# Side-chain changes in a minibinder against the PTS system lactose-specific EIIA component

Target, the PTS system lactose-specific EIIA component from Bacillota: MTKDEITMLGFEIVAYAGEARSKLIEALEAAKKGDYDKAETLCQSANQSILEAHKAQTSLLQEEATGSDIAFSVTLMHGQDHLMTTLLLQDMMKHLIELYKRG

Starting binder: GVKKILREARKLLNAVSKKDSPEKIQDLAIEFLEAYKDDPNFNPSNPEPNPETARAIAIGALVILIEAGVEPSPEFKEKLKEFGV

Predicted starting complex, target first:
């Protein structure tokens, strides 16, 4: 896998994880306003974005498993950080929305 | 959406790989950042900013220019400021 291909995987992960993060934050704003149907729809859409980011991550893991060297890319490192923090936010969404429902 | 943003990133990387002129590489880097900025999912008119993703995108474009030996233009530097870099 070339440096350019690794960098493109990094942009793919950053973009899809970022898209998911924007939708999850928008879901929290909807829940804050009491629109829980909109919040749920945004969470489901965010999950589709996360699946795309995971596909890119899986491609990298598969390449490494074949014994190929993976060139360092700052963009790829940024993408991994973005995906992991977005997954954490996703895991918290149910609890955060429940807090708004009690409020 | 994301696919448009990724198409612009591919154009930029292709131009670097083909050793296109510094001016063309610079223009494509600006177009890539504009594709992100114009996307309603990442930069809506509503108050949801995604500053960390914007910074990641802008830093990625800057790294590509530096590795290609292309000096960031005043226009590109202004775009970096818009992205929080």
């Amino acid at each position: 896998m070339t440096k350019d291909e690794i960098t493109m995987l990094g942009f793919e992960i950053v973009a899809y994880a970022g898209e998911a993060r924007s939708k999850l934050i928008e879901a929290l704003e909807a829940a804050k306003k009491g629109d829980y149907d909109k919040a749920e729809t945004l969470c489901q859409s965010a999950n589709q974005s996360i699946l795309e980011a995971h596909k890119a991550q899986t491609s990298l893991l598969q390449e490494e498993a074949t014994g190929s060297d993976i060139a360092f890319s700052v963009t790829l490192m940024h993408g991994q950080d973005h995906l992991m923090t977005t997954l954490l936010l996703q895991d918290m969404m149910k609890h955060l929305i429940e807090l708004y429902k009690r409020g | 959406g994301v696919k448009k943003i990724l198409r612009e990133a591919r154009k930029l990387l292709n131009a670097v790989s083909k050793k296109d002129s510094p001016e063309k590489i610079q223009d494509l880097a600006i177009e890539f950042l504009e594709a992100y900025k114009d996307d309603p999912n990442f930069n809506p008119s509503n108050p949801e900013p995604n500053p960390e993703t914007a910074r990641a995108i802008a830093i990625g474009a800057l790294v590509i220019l530096i590795e290609a030996g292309v000096e960031p233009s005043p226009e590109f530097k202004e775009k970096l400021k818009e992205f929080g870099v």

All structures and effects described here were predicted by computation, and none was measured.

## The central loop and the flanking helices

Step 1 introduced S17H+F42Y into the starting binder, the initial baseline. Ser17 in helix 1 grazed target Asp4, while Phe42 in the loop lay against target Ala15, Gly18 and Glu19. The predicted effect was negative. His17 remained marginal and Tyr42 held no stable contact, suggesting that the added hydroxyl fitted poorly against this shallow surface.

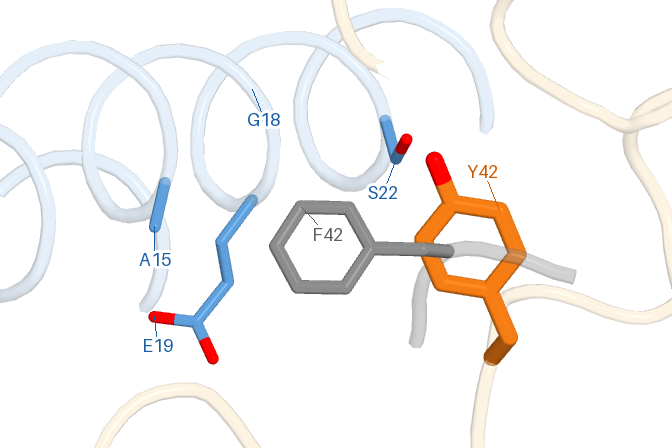
F42Y near target Ala15, Gly18 and Glu19, with the old side chain gray, the new one orange and target residues blue. Here and below, any dashes link polar atoms that lie close in one sampled model; a bond that most other predictions lack is treated as absent in the text.

Step 2 tested P47Y+G60M. Loop residue Pro47 had no lasting partner, and Gly60 in helix 3 only brushed target Phe11 and Thr75. The modelled interface deteriorated sharply. Tyr47 reached target Ser22, Ile25, Glu26 and Glu29, and Met60 met target Gly10, Phe11, Val14 and Thr75. However, binder Phe42 and Ala56 lost contacts, so the added bulk may have disturbed the fit.

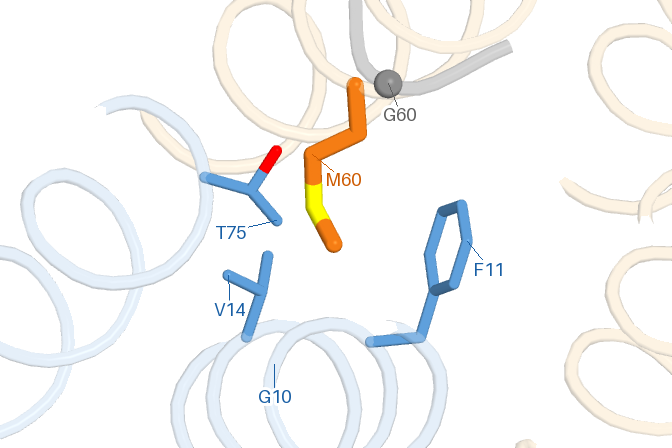
G60M with target Gly10, Phe11, Val14 and Thr75.

In step 3, A9L+E48Y replaced a helix 1 alanine touching target Met8 and Phe11 and a loop glutamate with no regular contact. The variant was expected to be a weaker binder. Leu9 kept the same partners and Tyr48 reached target Glu26 and Glu29, but binder Phe42 and Ala56 again lost contacts, perhaps through crowding.

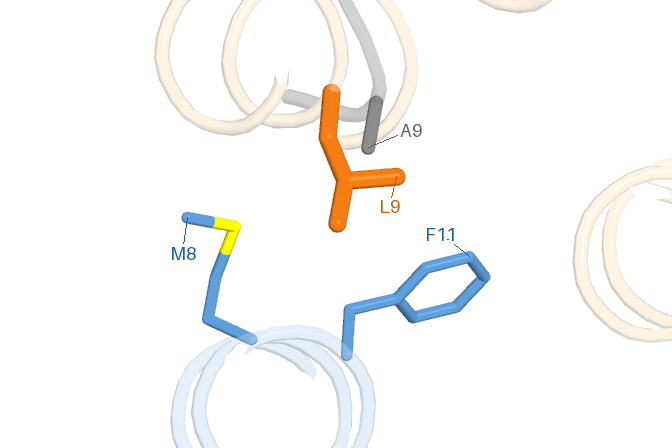
A9L with target Met8 and Phe11.

Step 4 combined V2M+F32M+A56S. Val2 in helix 1 rested on target Ala15, Tyr16 and Glu19, Phe32 in helix 2 on target Phe11, and Ala56 in helix 3 on target Val14 and His78. The combination was predicted to be strongly deleterious. Met32 retained its partner, but Met2 lost Tyr16 and Ser56 made only glancing contact. Poorer nonpolar packing was a plausible cause, though no single change could be blamed.

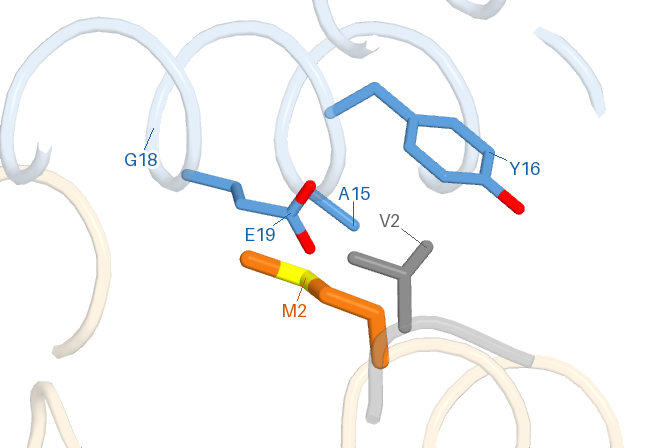
V2M with target Ala15, Tyr16 and Glu19.

Step 5 made L6Y+F32L+E48L. Leu6 in helix 1 touched target Met8, Phe11 and Glu12, Phe32 touched target Phe11, and Glu48 was unengaged. This design was predicted to bind much more weakly. Leu32 kept Phe11 and Leu48 found target Ile25 and Glu29, but Tyr6 retained only Met8, and binder Phe42 lost its packing. The rigid tyrosine ring may have been a poor substitute for leucine.

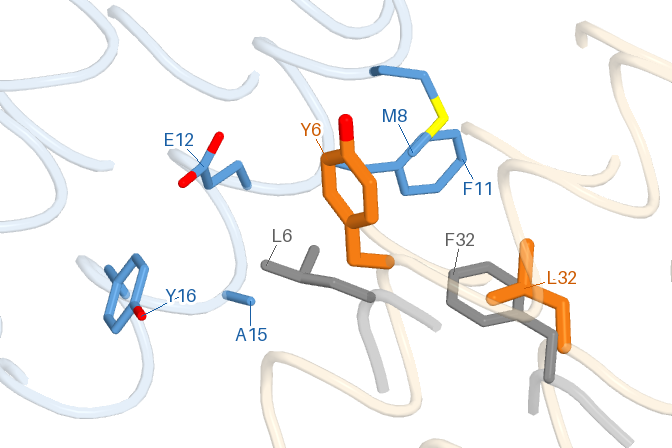
L6Y+F32L with target Met8, Phe11 and Glu12.

## Helix 3 and the surfaces around target Lys3 and His82

Step 6 applied V63E+I64V to helix 3, where Val63 had no stable partner and Ile64 touched target Phe11. The modelled interface improved, and this design became the baseline. Glu63 formed a salt bridge with target Lys3 and hydrogen bonds to target Ser73, Thr75 and the backbone of Val74 and Thr75, while Val64 kept Phe11. The carboxylate probably mattered most, since exposed backbone NH groups at the start of a helix suit a negative charge.

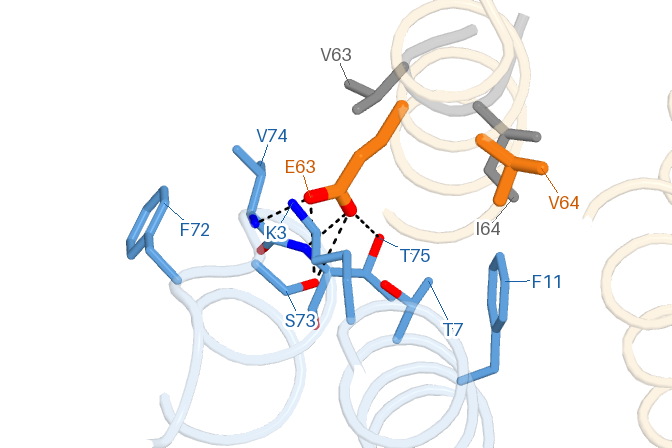
V63E+I64V with target Lys3, Phe11, Ser73, Val74 and Thr75.

Step 7 added P49S+A56L+E67D. Pro49 in the loop skimmed target Ile25, Ala56 touched target Val14 and His78, and Glu67 in helix 3 paired with target Lys3. The changes were predicted to be beneficial and were carried into the baseline. Ser49 stayed peripheral, Asp67 preserved the salt bridge, and Leu56 lay against target His78 and His82, although binder Thr53 lost contact with His82. Better coverage of the histidine rings may have accounted for the gain.

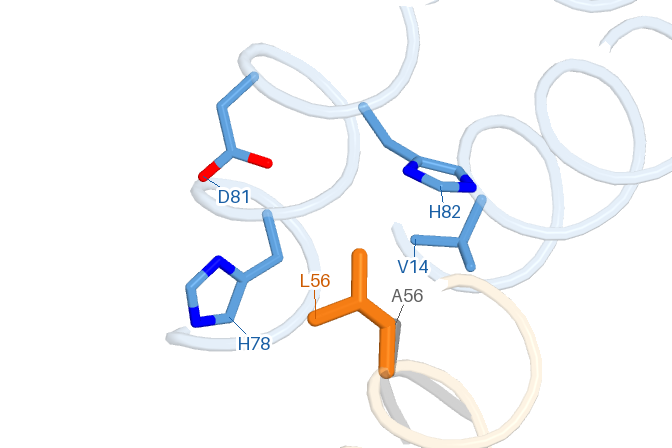
A56L with target Val14, His78 and His82.

Step 8 reversed two charges with K37D+E52K. Lys37 in helix 2 had no persistent target contact, and Glu52 in helix 3 leaned on target His82. The predicted effect was strongly negative, and the binder could not be placed reliably. Repulsion between Lys52 and nearby target Arg21 was one possible explanation.

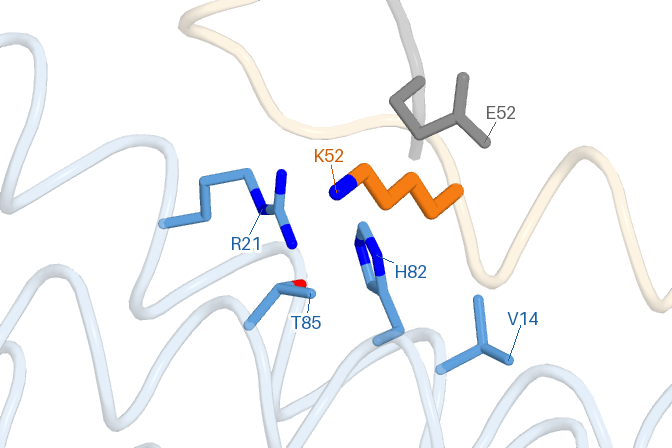
E52K laid onto the earlier design's pose, with target Arg21 and His82.

Step 9, E52D+L56E, altered the glutamate beside target His82 and the leucine covering target His78 and His82. The variant was predicted to bind more weakly. Asp52 formed a salt bridge with target Arg21, and Glu56 stayed against both histidines, hydrogen-bonding to His82. These polar gains may not have repaid the cost of partly burying a charge near target Asp81.

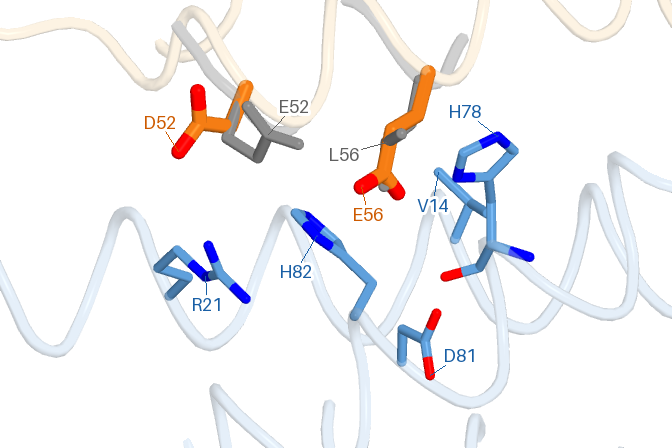
E52D+L56E with target Arg21, His78, Asp81 and His82.

## Polar contacts and neighboring nonpolar positions

Step 10 placed N46R+N50D in the loop. Asn46 had no consistent partner, whereas Asn50 touched target Arg21 and hydrogen-bonded to target Ser22 and the Gly18 backbone. The pair was predicted to be neutral and was not retained. Arg46 formed a salt bridge with target Glu26, and Asp50 with Arg21, possibly just offsetting the lost hydrogen bonds.

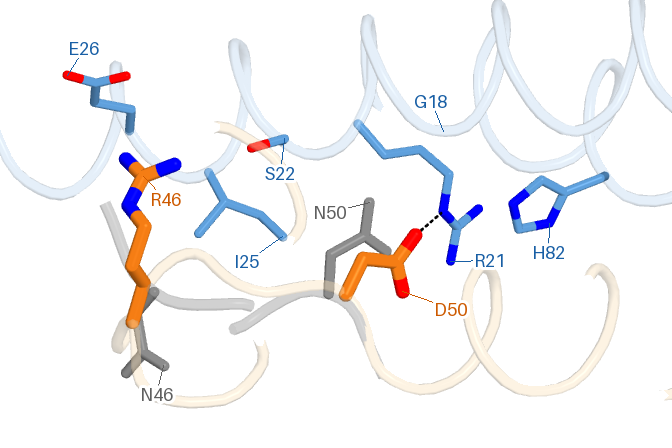
N46R+N50D with target Gly18, Arg21, Ser22 and Glu26.

Step 11 examined L6Y+L56T. Leu6 now spanned target Met8, Phe11, Glu12 and Tyr16, and Leu56 covered target His78 and His82. A much weaker binder was expected. Tyr6 lacked contact with Phe11 and Tyr16, and Thr56 traded His82 for target Val14. Both designs containing Tyr6 had lost its Phe11 contact and fared badly, implicating the tyrosine without isolating it.

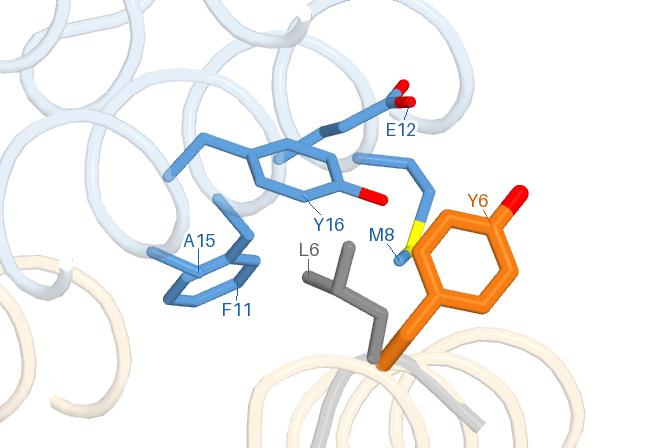
L6Y with target Met8, Phe11, Glu12 and Tyr16.

In step 12, E63L+D67E replaced the glutamate bonded to target Lys3 and Ser73 through Thr75, along with the aspartate paired with Lys3. The modelled interface deteriorated. Glu67 maintained its salt bridge, but Leu63 merely touched target Val74. Loss of the hydrogen bonds, which leucine's side chain cannot make, was the likely reason.

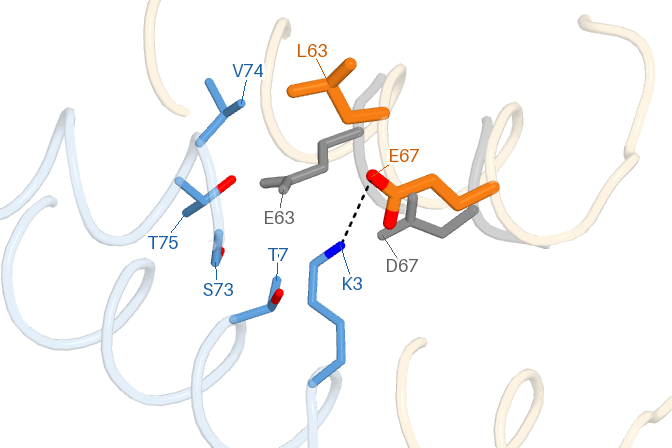
E63L+D67E with target Lys3, Ser73, Val74 and Thr75.

Step 13 tried N43L+V64A+D67N. Loop residue Asn43 was unengaged, Val64 touched target Phe11, and Asp67 paired with target Lys3. The predicted effect was negligible, so the baseline stood. Leu43 and Ala64 had no stable contacts, and Asn67 only rested against Lys3, which also lost its salt bridge to binder Glu63. This suggested that the hydrogen bonds of Glu63 mattered more than ion pairing with Lys3.

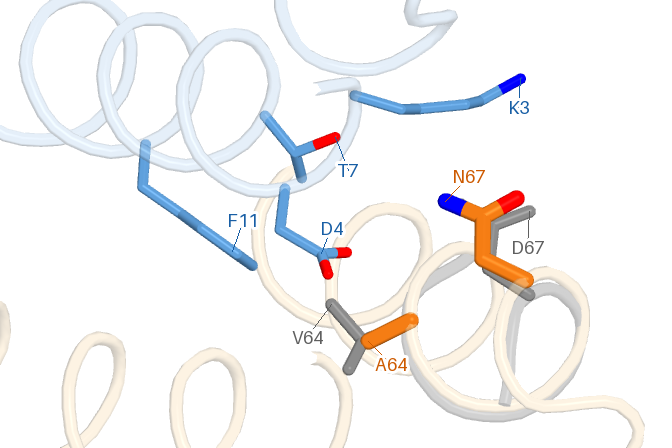
V64A+D67N with target Lys3 and Phe11.

Step 14 introduced G60M+E63D, at the glycine skirting target Phe11 and Thr75 and the glutamate bonded to target Lys3 and Ser73 through Thr75. The changes were predicted to be deleterious. Met60 contacted target Phe11, Val14, Thr75 and His78, while Asp63 only grazed target Val74 and His78. Aspartate may have been too short to sustain the bonds, or the methionine may have displaced it.

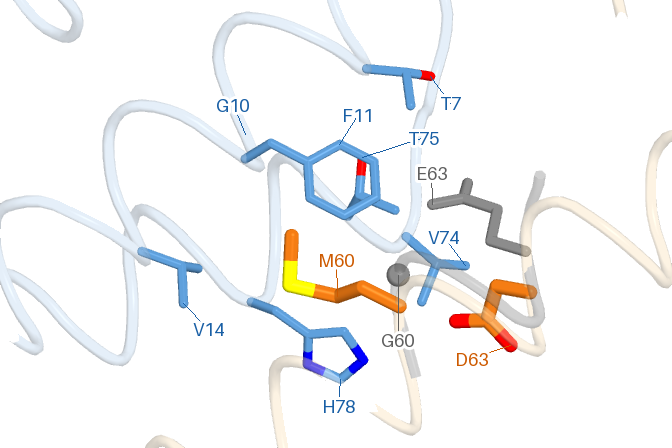
G60M+E63D with target Phe11, Val14, Val74, Thr75 and His78.

## The loop and the target surface from Ala15 to Glu29

Step 15 comprised N43M+N50A+L56F. Asn43 had no regular partner, Asn50 engaged target Gly18, Arg21 and Ser22, and Leu56 lay on target His78 and His82. The modelled interface was essentially unchanged, and the baseline was kept. Met43 and Ala50 made no lasting contact, while Phe56 covered both histidines and target Val14. Either the Asn50 hydrogen bonds were dispensable or the larger ring compensated.

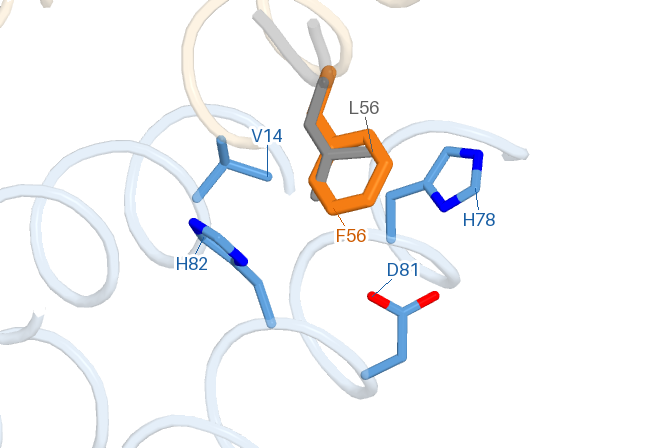
L56F with target Val14, His78 and His82.

Step 16 paired P47Y+N50D, replacing the unengaged proline and the asparagine that met target Gly18, Arg21 and Ser22. This design was predicted to bind more tightly and became the baseline. Tyr47 lay across target Ile25, Glu26 and Glu29 and hydrogen-bonded to Glu26, while Asp50 touched Ile25 and formed a salt bridge with Arg21. Because N50D had been part of a neutral pair, the tyrosine probably contributed. Its poor showing in step 2 may have reflected the accompanying G60M.

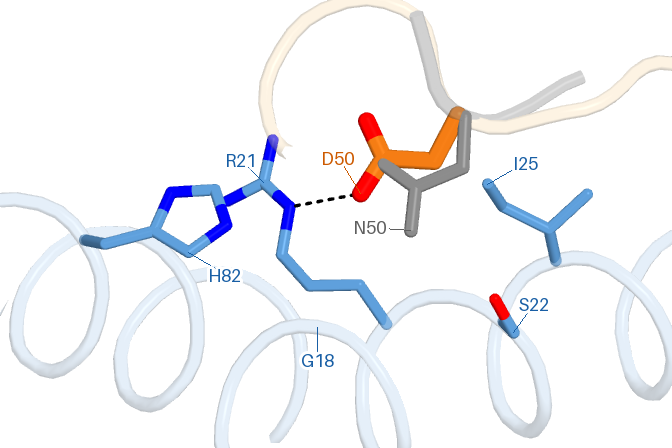
N50D with target Arg21, Ser22 and Ile25.

Step 17 made D50P+E63K, exchanging the aspartate paired with target Arg21 and the glutamate bonded to target Lys3 and Ser73 through Thr75. The combination was predicted to be severely deleterious, and no dependable binding arrangement emerged. Lys63 presumably could not replace the carboxylate's bonds and faced repulsion from Lys3, while proline may have distorted the loop.

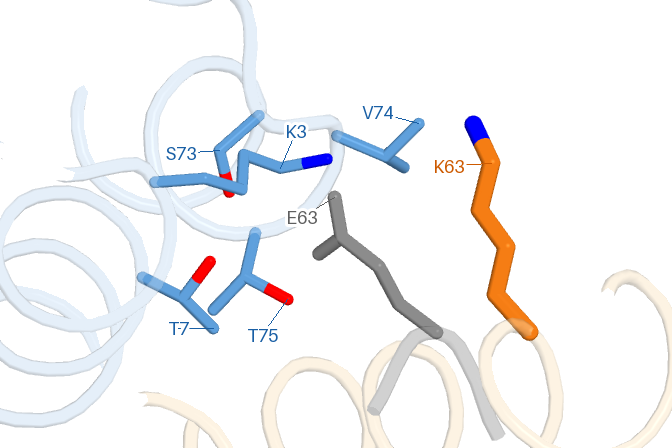
E63K laid onto the earlier design's pose, with target Lys3, Ser73, Val74 and Thr75.

Step 18 tested V2I+Y47M. Val2 touched target Ala15, Tyr16 and Glu19, and Tyr47 covered target Ile25, Glu26 and Glu29. The predicted effect was negative. Ile2 kept the valine's partners, but Met47 held no stable contact, pointing to loss of the tyrosine ring and hydroxyl as the likelier cause.

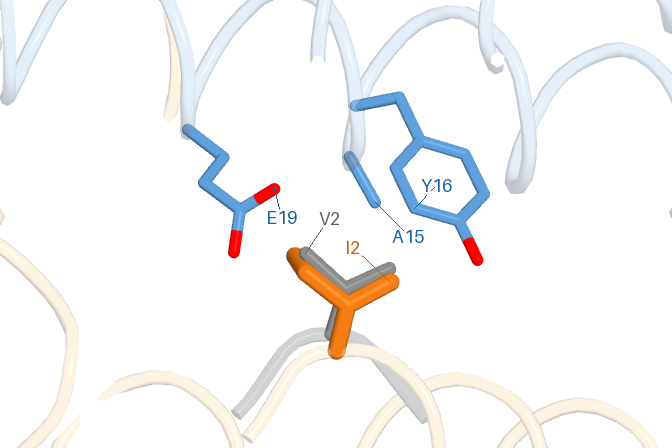
V2I with target Ala15, Tyr16 and Glu19.

## The interface as a whole

The best design came from step 16 and carried P47Y+P49S+N50D+A56L+V63E+I64V+E67D. Its interface was confidently modelled, and it was expected to be a much stronger binder than the starting design.

Final binder: GVKKILREARKLLNAVSKKDSPEKIQDLAIEFLEAYKDDPNFNPSNYESDPETARLIAIGALEVLIDAGVEPSPEFKEKLKEFGV

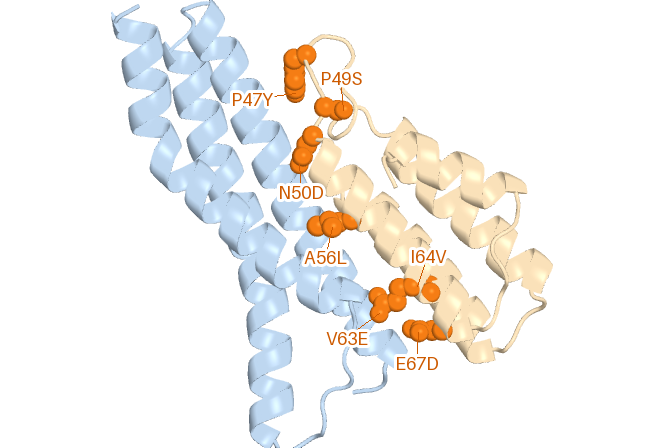
The final complex, with the target pale blue, the binder pale orange and side chains that differ from the start as orange spheres.

The predictions favored a nonpolar center, with binder Val2, Leu6, Ala9, Leu13, Phe32, Phe42 and Ile57 covering the target helix around Met8, Phe11, Val14 and Ala15. At binder position 56 they favored a large hydrophobic side chain, leucine or possibly phenylalanine, against target His78 and His82.

At the edges, they favored binder Glu63, long enough to hydrogen-bond to target Ser73 through Thr75, and binder Tyr47 over target Ile25, Glu26 and Glu29. Binder Asp50 and Asp67 complemented target Arg21 and Lys3, although these positions, like position 64, appeared more tolerant.

Because changes were always combined, the features to avoid were inferred. The predictions disfavored designs with tyrosine at binder position 6 or 42, added bulk at 9 or 60, polar residues at 56, lysine at 52, or leucine, aspartate or lysine at 63. Overall, they favored new contacts at the rim that left the central packing intact.